The target is the tRNA threonylcarbamoyladenosine biosynthesis protein TsaE from Bacillota.

Target sequence: MHREELFSGFAAETQSEEETTALGRALAGCLKKGDRLLLYGEPGAGKTALTRGICQGLGYDDYVTSPTFAIVNQYPARIPVYHFDLYRISPEDLYDIGVEEYLGGDGICIVEWPDGAEDILGEPSIRIGIEKAGECLRRVSILGGKGEGR

Starting nanobody, numbered sequentially rather than by an antibody scheme: QVQLVESGGGLVQAGGSLRLSCAASGFTIKYFAIGWYRQAPGKEREFVAAISGSDGSTYYADSVKGRFTISRDNAKNTVYLQMNSLKPEDTAVYYCAVGLFFGPTRLRYYAYWGQGTQVTVSS

All the structures and binding outcomes described here came from computation, and none was measured.

## Design 1: Y109->N

The first template was the starting nanobody, which the model could not place reliably on the target, so Y109 in CDR3 had no known partners. The substitution Y109->N was predicted to be neutral. The variant had no dependable placement either, and it was not kept.

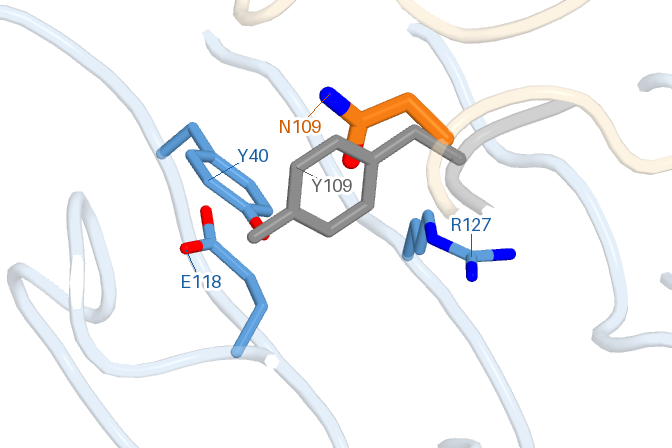
Y109->N near target Y40, E118 and R127, with the old binder laid onto the new pose, the old side chain in gray, the new one in orange and target residues in blue. Only one of the repeated predictions is pictured each time, with dashes for its possible hydrogen bonds; some don't hold up in repeat predictions, and the text doesn't count them.

## Design 2: F101->N

F101->N replaced another CDR3 aromatic whose contacts were undefined. Computed binding stayed about level. The position of the nanobody remained uncertain, so this said little about residue 101, and the template was unchanged.

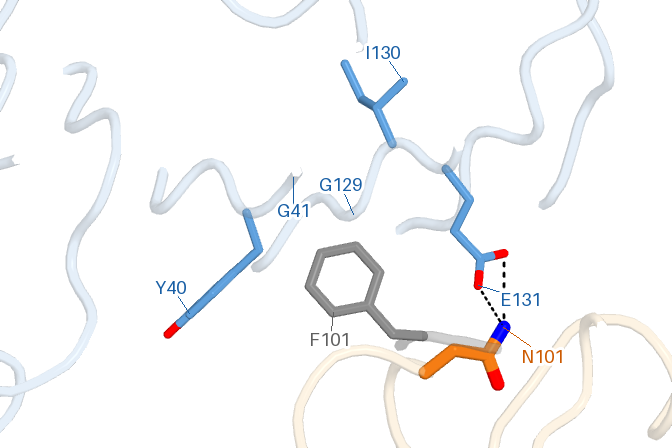
F101->N with target Y40, G41 and G129 to E131.

## Design 3: A111->V

A111->V enlarged a small CDR3 side chain, again one with no assignable partner. The modelled interaction got stronger. The nanobody now settled into a credible pose, with V111 against R127 on a target strand. Valine's extra methyl groups probably gave the aliphatic stretch of that arginine something to rest on. This design became the template.

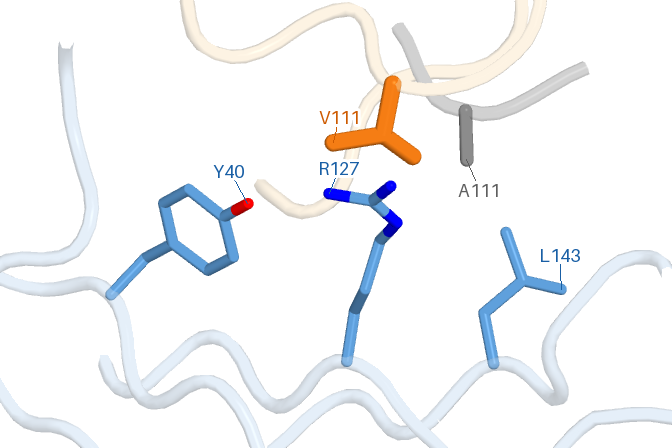
A111->V with target Y40, R127 and L143.

## Design 4: F101->N

F101->N was tried again on the new template, where the phenylalanine lay across target Y40, G41, G129, I130 and E131. The substitution was predicted to be neutral. N101 only grazed E131, and the nanobody shifted. Binder S54 gained a hydrogen bond to E131 and L100 reached S141 and L143, while V2 and F27 left L143 and T28 lost its backbone hydrogen bond to S8. Gains and losses may simply have cancelled, and the template stood.

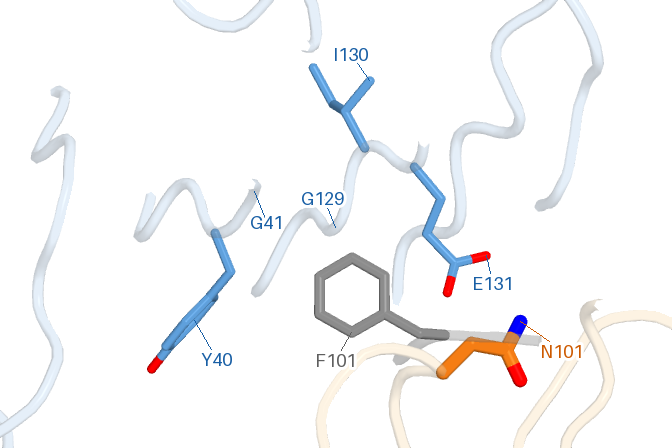
F101->N beside target Y40, G41, G129, I130 and E131.

## Design 5: T28->L + S54->N + Y109->F

This design changed all three CDRs. Binder T28 had shared a backbone hydrogen bond with target S8, S54 had touched R139, and Y109 had rested on Y40 while hydrogen bonding to E42. Together, the substitutions were predicted to destabilize the complex. The model no longer found a reliable arrangement, and no single change could be blamed. None was carried forward.

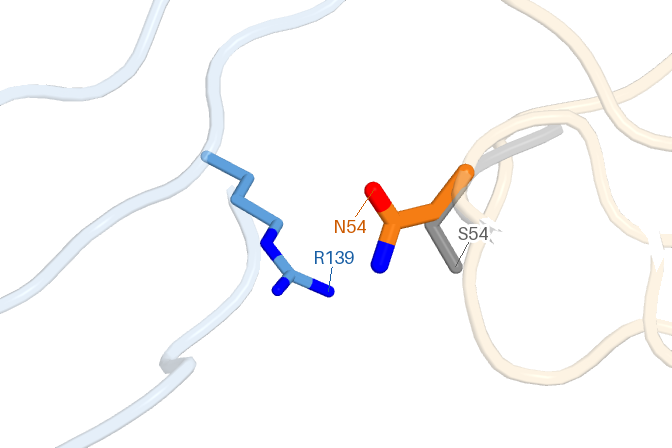
S54->N near target R139, with the variant laid onto the earlier design's pose.

## Design 6: Y109->L

Y109->L on its own removed the ring that met target Y40 and the hydroxyl that bonded to E42. Computed binding went down. Leucine still reached Y40 but could not make the hydrogen bond, and the pose moved. Binder L100 and F101 found new packing around S141, but F101 left Y40, V2 left L143, and L100 lost a backbone hydrogen bond to S141. Hydrophobicity alone apparently did not replace tyrosine in this pose, and Y109 stayed.

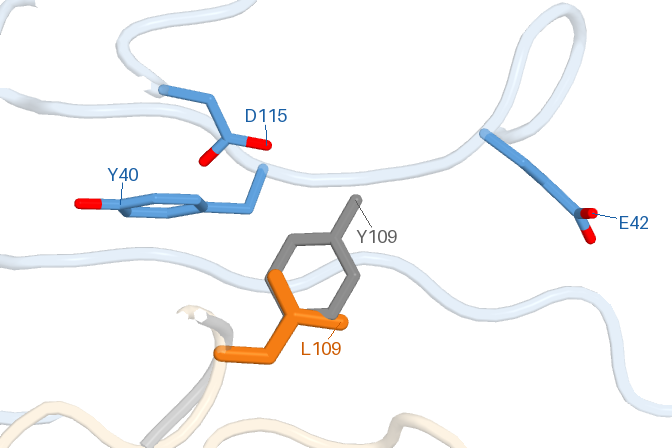
Y109->L with target Y40, E42 and D115.

## Design 7: Y109->V

Y109->V put a short, branched side chain in place of the same tyrosine, the partner of target Y40 and E42. The modelled interaction got much weaker, and the nanobody lost its defined placement. Valine was probably too short to keep even the Y40 contact that leucine had managed. The template remained the A111->V design.

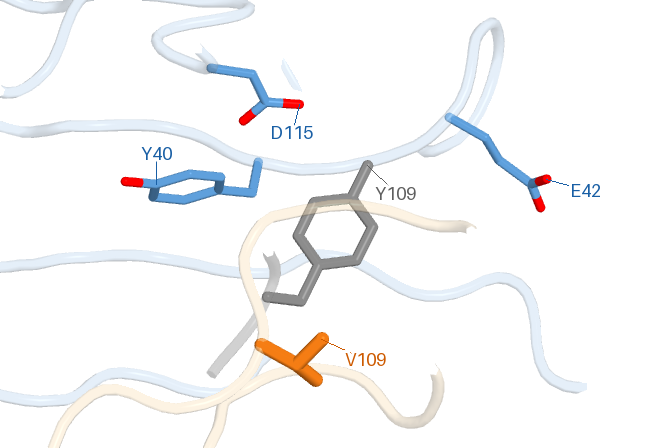
Y109->V with target Y40, E42 and D115.

## Design 8: G26->L + F101->N + F102->N

In CDR1, G26 had only brushed target F7 and S8. In CDR3, F101 had covered the patch formed by Y40, G41 and G129 to E131, while F102 had lain against E131 and R139 and made a backbone hydrogen bond to E131. The three substitutions together were predicted to strengthen binding.

L26 stayed marginal, N101 sat against E131, and N102 touched G129 and hydrogen bonded to the backbone of I130. As the pose shifted, binder S54 bonded to E131, R106 formed a salt bridge with D115 and V2 met S8, although V2 and F27 left L143 and T28 lost its bond to S8. Small amides plausibly suited the exposed backbone and carboxylate of this strand. F101->N alone had been neutral, which pointed to the other changes or to the combination. All three entered the template.

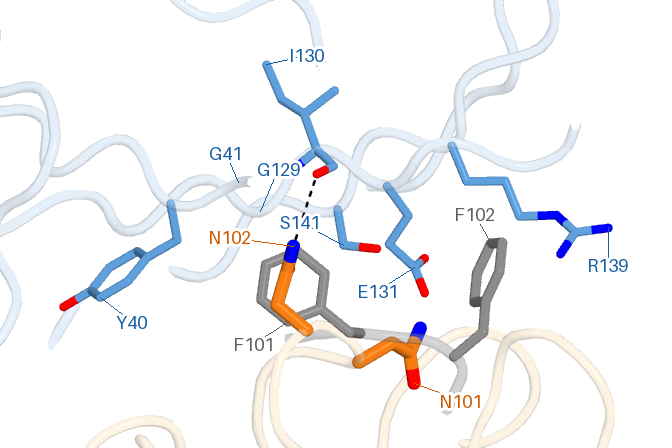
F101->N and F102->N with target Y40, G129 to E131, R139 and S141.

## Design 9: Y109->F

Y109->F removed only the hydroxyl from a tyrosine that now rested on target Y40 and hydrogen bonded to D115. Computed binding hardly moved. F109 kept the Y40 contact, and binder F27 picked up G9. In this pose the ring seemed to matter more than the hydrogen bond. The template kept its tyrosine.

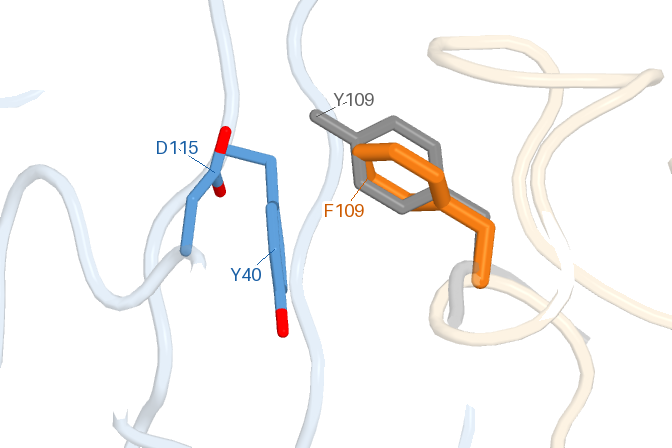
Y109->F with target Y40 and D115.

## Design 10: Y112->L

Y112->L altered the end of CDR3, where the tyrosine made hydrogen bonds to the backbone of target F7, G144 and G145. The substitution was predicted to be deleterious. L112 made no lasting contact, and binder R108 lost a backbone hydrogen bond to R127, although V111 gained packing there. Leucine presumably lacked both the reach and the polar tip needed to engage that backbone. Y112 was retained.

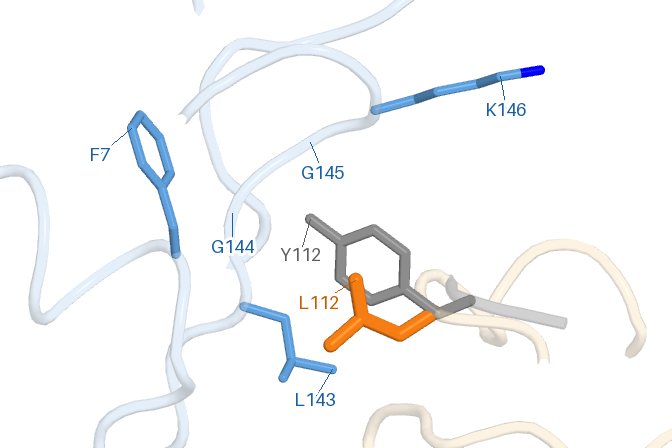
Y112->L with target F7 and L143 to K146.

## Design 11: L26->G + F32->I + N102->M

Binder L26 had skimmed target S8, F32 in CDR1 had nestled against G9, S141 and L143, and N102 had touched G129 and bonded to the I130 backbone. With all three replaced, the modelled interaction got weaker.

G26 remained peripheral, I32 made only glancing contact with G9 and L143, and M102 spread over Y40, G41 and G129 without the hydrogen bond. Binder T28, Y31 and D55 gained contacts, but V2 and N101 lost theirs and the R106 salt bridge to D115 broke. Losing either the F32 ring or the N102 amide could have been costly, and this design did not separate them. It was set aside.

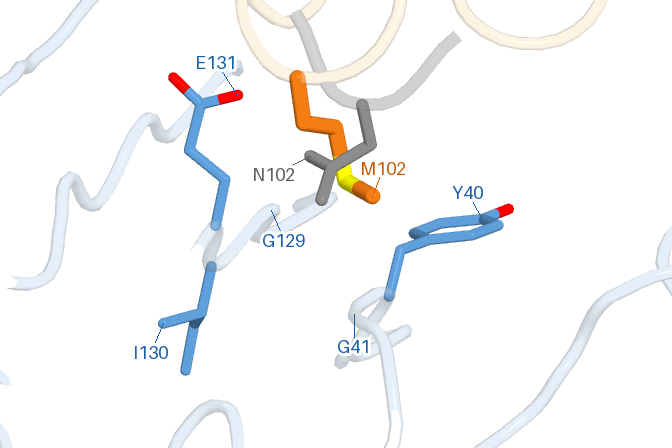
N102->M with target Y40, G41 and G129 to E131.

## Design 12: L100->I + R106->L + Y109->K

All three substitutions fell in CDR3. L100 had sat among target Y40, R127, G129 and S141, R106 had paired with D115, and Y109 had engaged Y40 and D115. The combination was predicted to be neutral.

The nanobody, however, took a different pose. I100 lay against P124 to I126, L143 and G144, with a backbone hydrogen bond to R127, while L106 had no steady partner and K109 just reached E123. The result therefore did not show that the old residues were dispensable in the template's pose, and the template was left as it was.

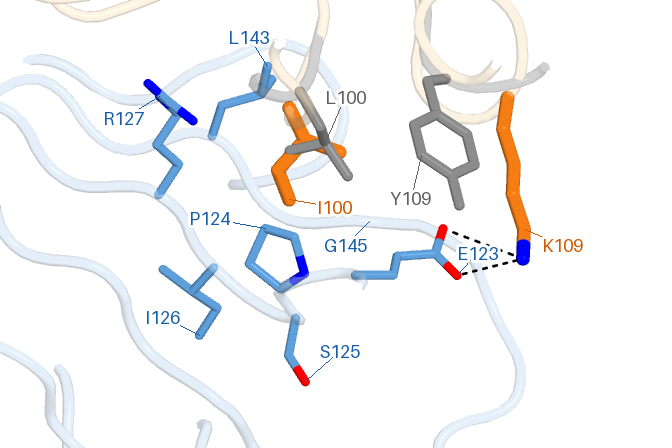
L100->I and Y109->K with target E123 to R127, L143 and G145, the old binder laid onto the new pose.

## Design 13: L26->V

L26->V shortened a side chain that had only a faint contact with target S8. Computed binding was essentially unchanged. Valine was just as marginal, and at target R127 the packing of binder V111 appeared while the R108 backbone bond disappeared. Side-chain size at position 26 seemed to matter little, and leucine stayed.

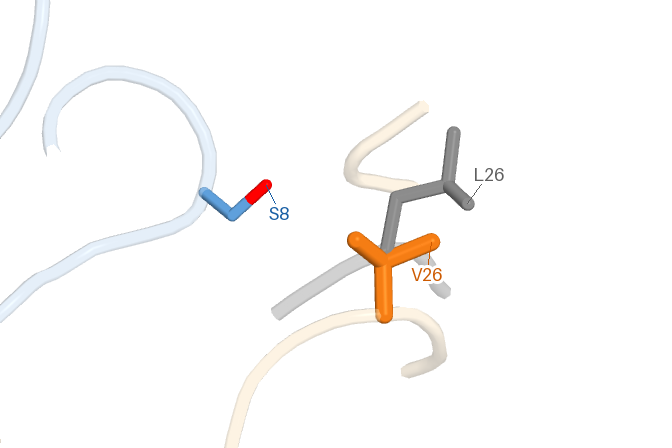
L26->V with target S8.

## Design 14: N102->M

N102->M, now made alone, replaced the asparagine that touched target G129 and bonded to the I130 backbone. It was predicted to weaken binding. Methionine again covered Y40, G41 and G129 but gave up the hydrogen bond, and the binder also lost the R106 salt bridge to D115 and the R108 bond to R127. Broader packing apparently did not compensate. This substitution could have accounted for the decline in design 11, and it was not adopted.

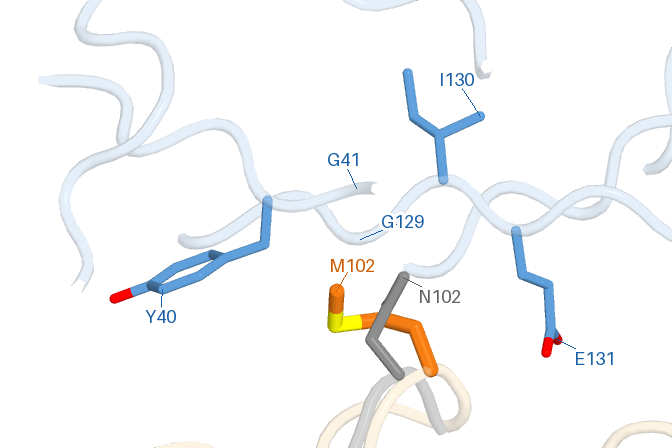
N102->M beside target Y40, G41, G129, I130 and E131.

## Design 15: N102->Y

N102->Y placed a ring and a hydroxyl at the same contact with target G129 and I130. Computed binding went down. Y102 lay against Y40 and G41, with no bond to I130. Binder L100 gained I128 and V111 gained R127, while R108 lost its backbone bond. Together with the methionine result, this suggested that the site favored a short side chain able to hydrogen bond to the strand. N102 remained.

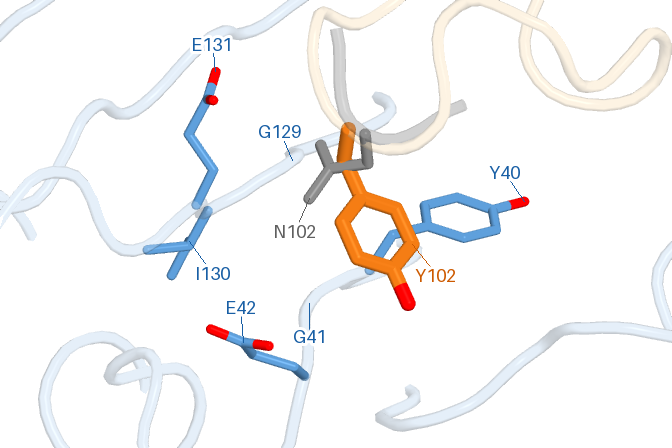
N102->Y with target Y40 to E42 and G129 to E131.

## Design 16: Y31->D

Y31->D exchanged a CDR1 aromatic, which rested against target A11, for a small acidic residue. The modelled interaction got much stronger. D31 still touched A11, and binder F27 gained packing against F7, G9 and L143. Meanwhile V2 left S8, R108 lost its bond to R127, and Y112 lost its bond to F7. Removing the bulky ring may have let CDR1 seat more closely, but the contacts did not clearly explain so large a gain. The substitution was kept.

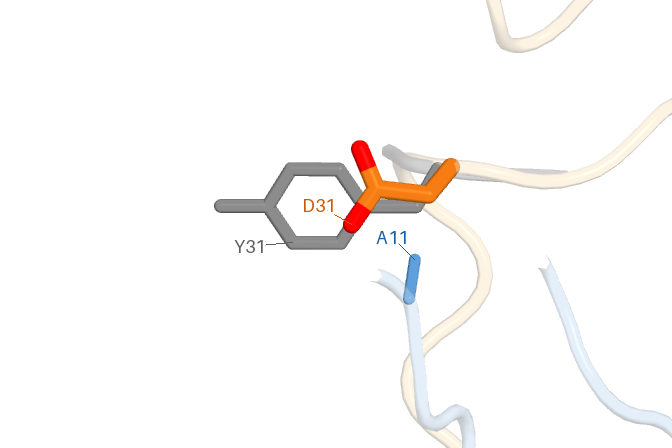
Y31->D with target A11.

## What the predictions favor

Design 16 was the best of the run, with a confidently modelled interface and far stronger predicted binding than the start. It carried G26->L + Y31->D + F101->N + F102->N + A111->V.

Final sequence: QVQLVESGGGLVQAGGSLRLSCAASLFTIKDFAIGWYRQAPGKEREFVAAISGSDGSTYYADSVKGRFTISRDNAKNTVYLQMNSLKPEDTAVYYCAVGLNNGPTRLRYYVYWGQGTQVTVSS

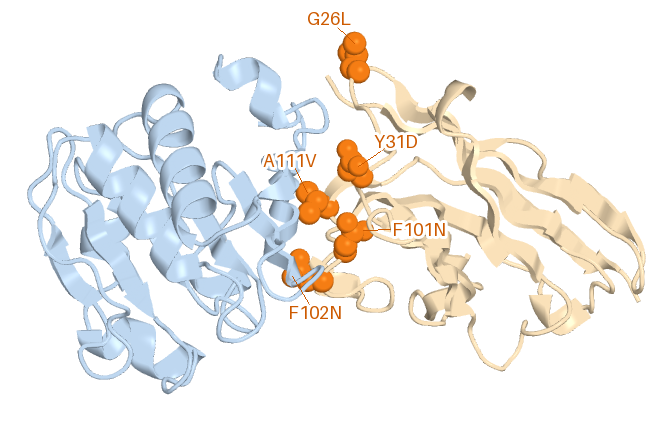
The whole final complex, with the target in pale blue, the binder in pale orange and the side chains that differ from the start as orange spheres.

The predictions favored a hydrophobic cluster around target L143, formed by binder F27, F32, L100, V111 and Y112. Valine at 111, which also met R127 and K146, was the change that first gave a defined pose, while the roles of F27, F32 and L100 rested mainly on their contacts. In CDR1, T28 made a backbone hydrogen bond with target S8, aspartate was much preferred to tyrosine at 31, and position 26 took leucine or valine about equally.

Along target I130 and E131, the models favored small polar side chains, with N102 bonding to the I130 backbone and N101 and S54 to E131. They also favored an aromatic ring at 109 against Y40, and tyrosine at 112 to reach the G144 backbone. Binder R108 added a salt bridge to E118, though it was never varied. The changes to avoid, by these predictions, were methionine or tyrosine at 102, leucine at 112, and leucine or especially valine at 109.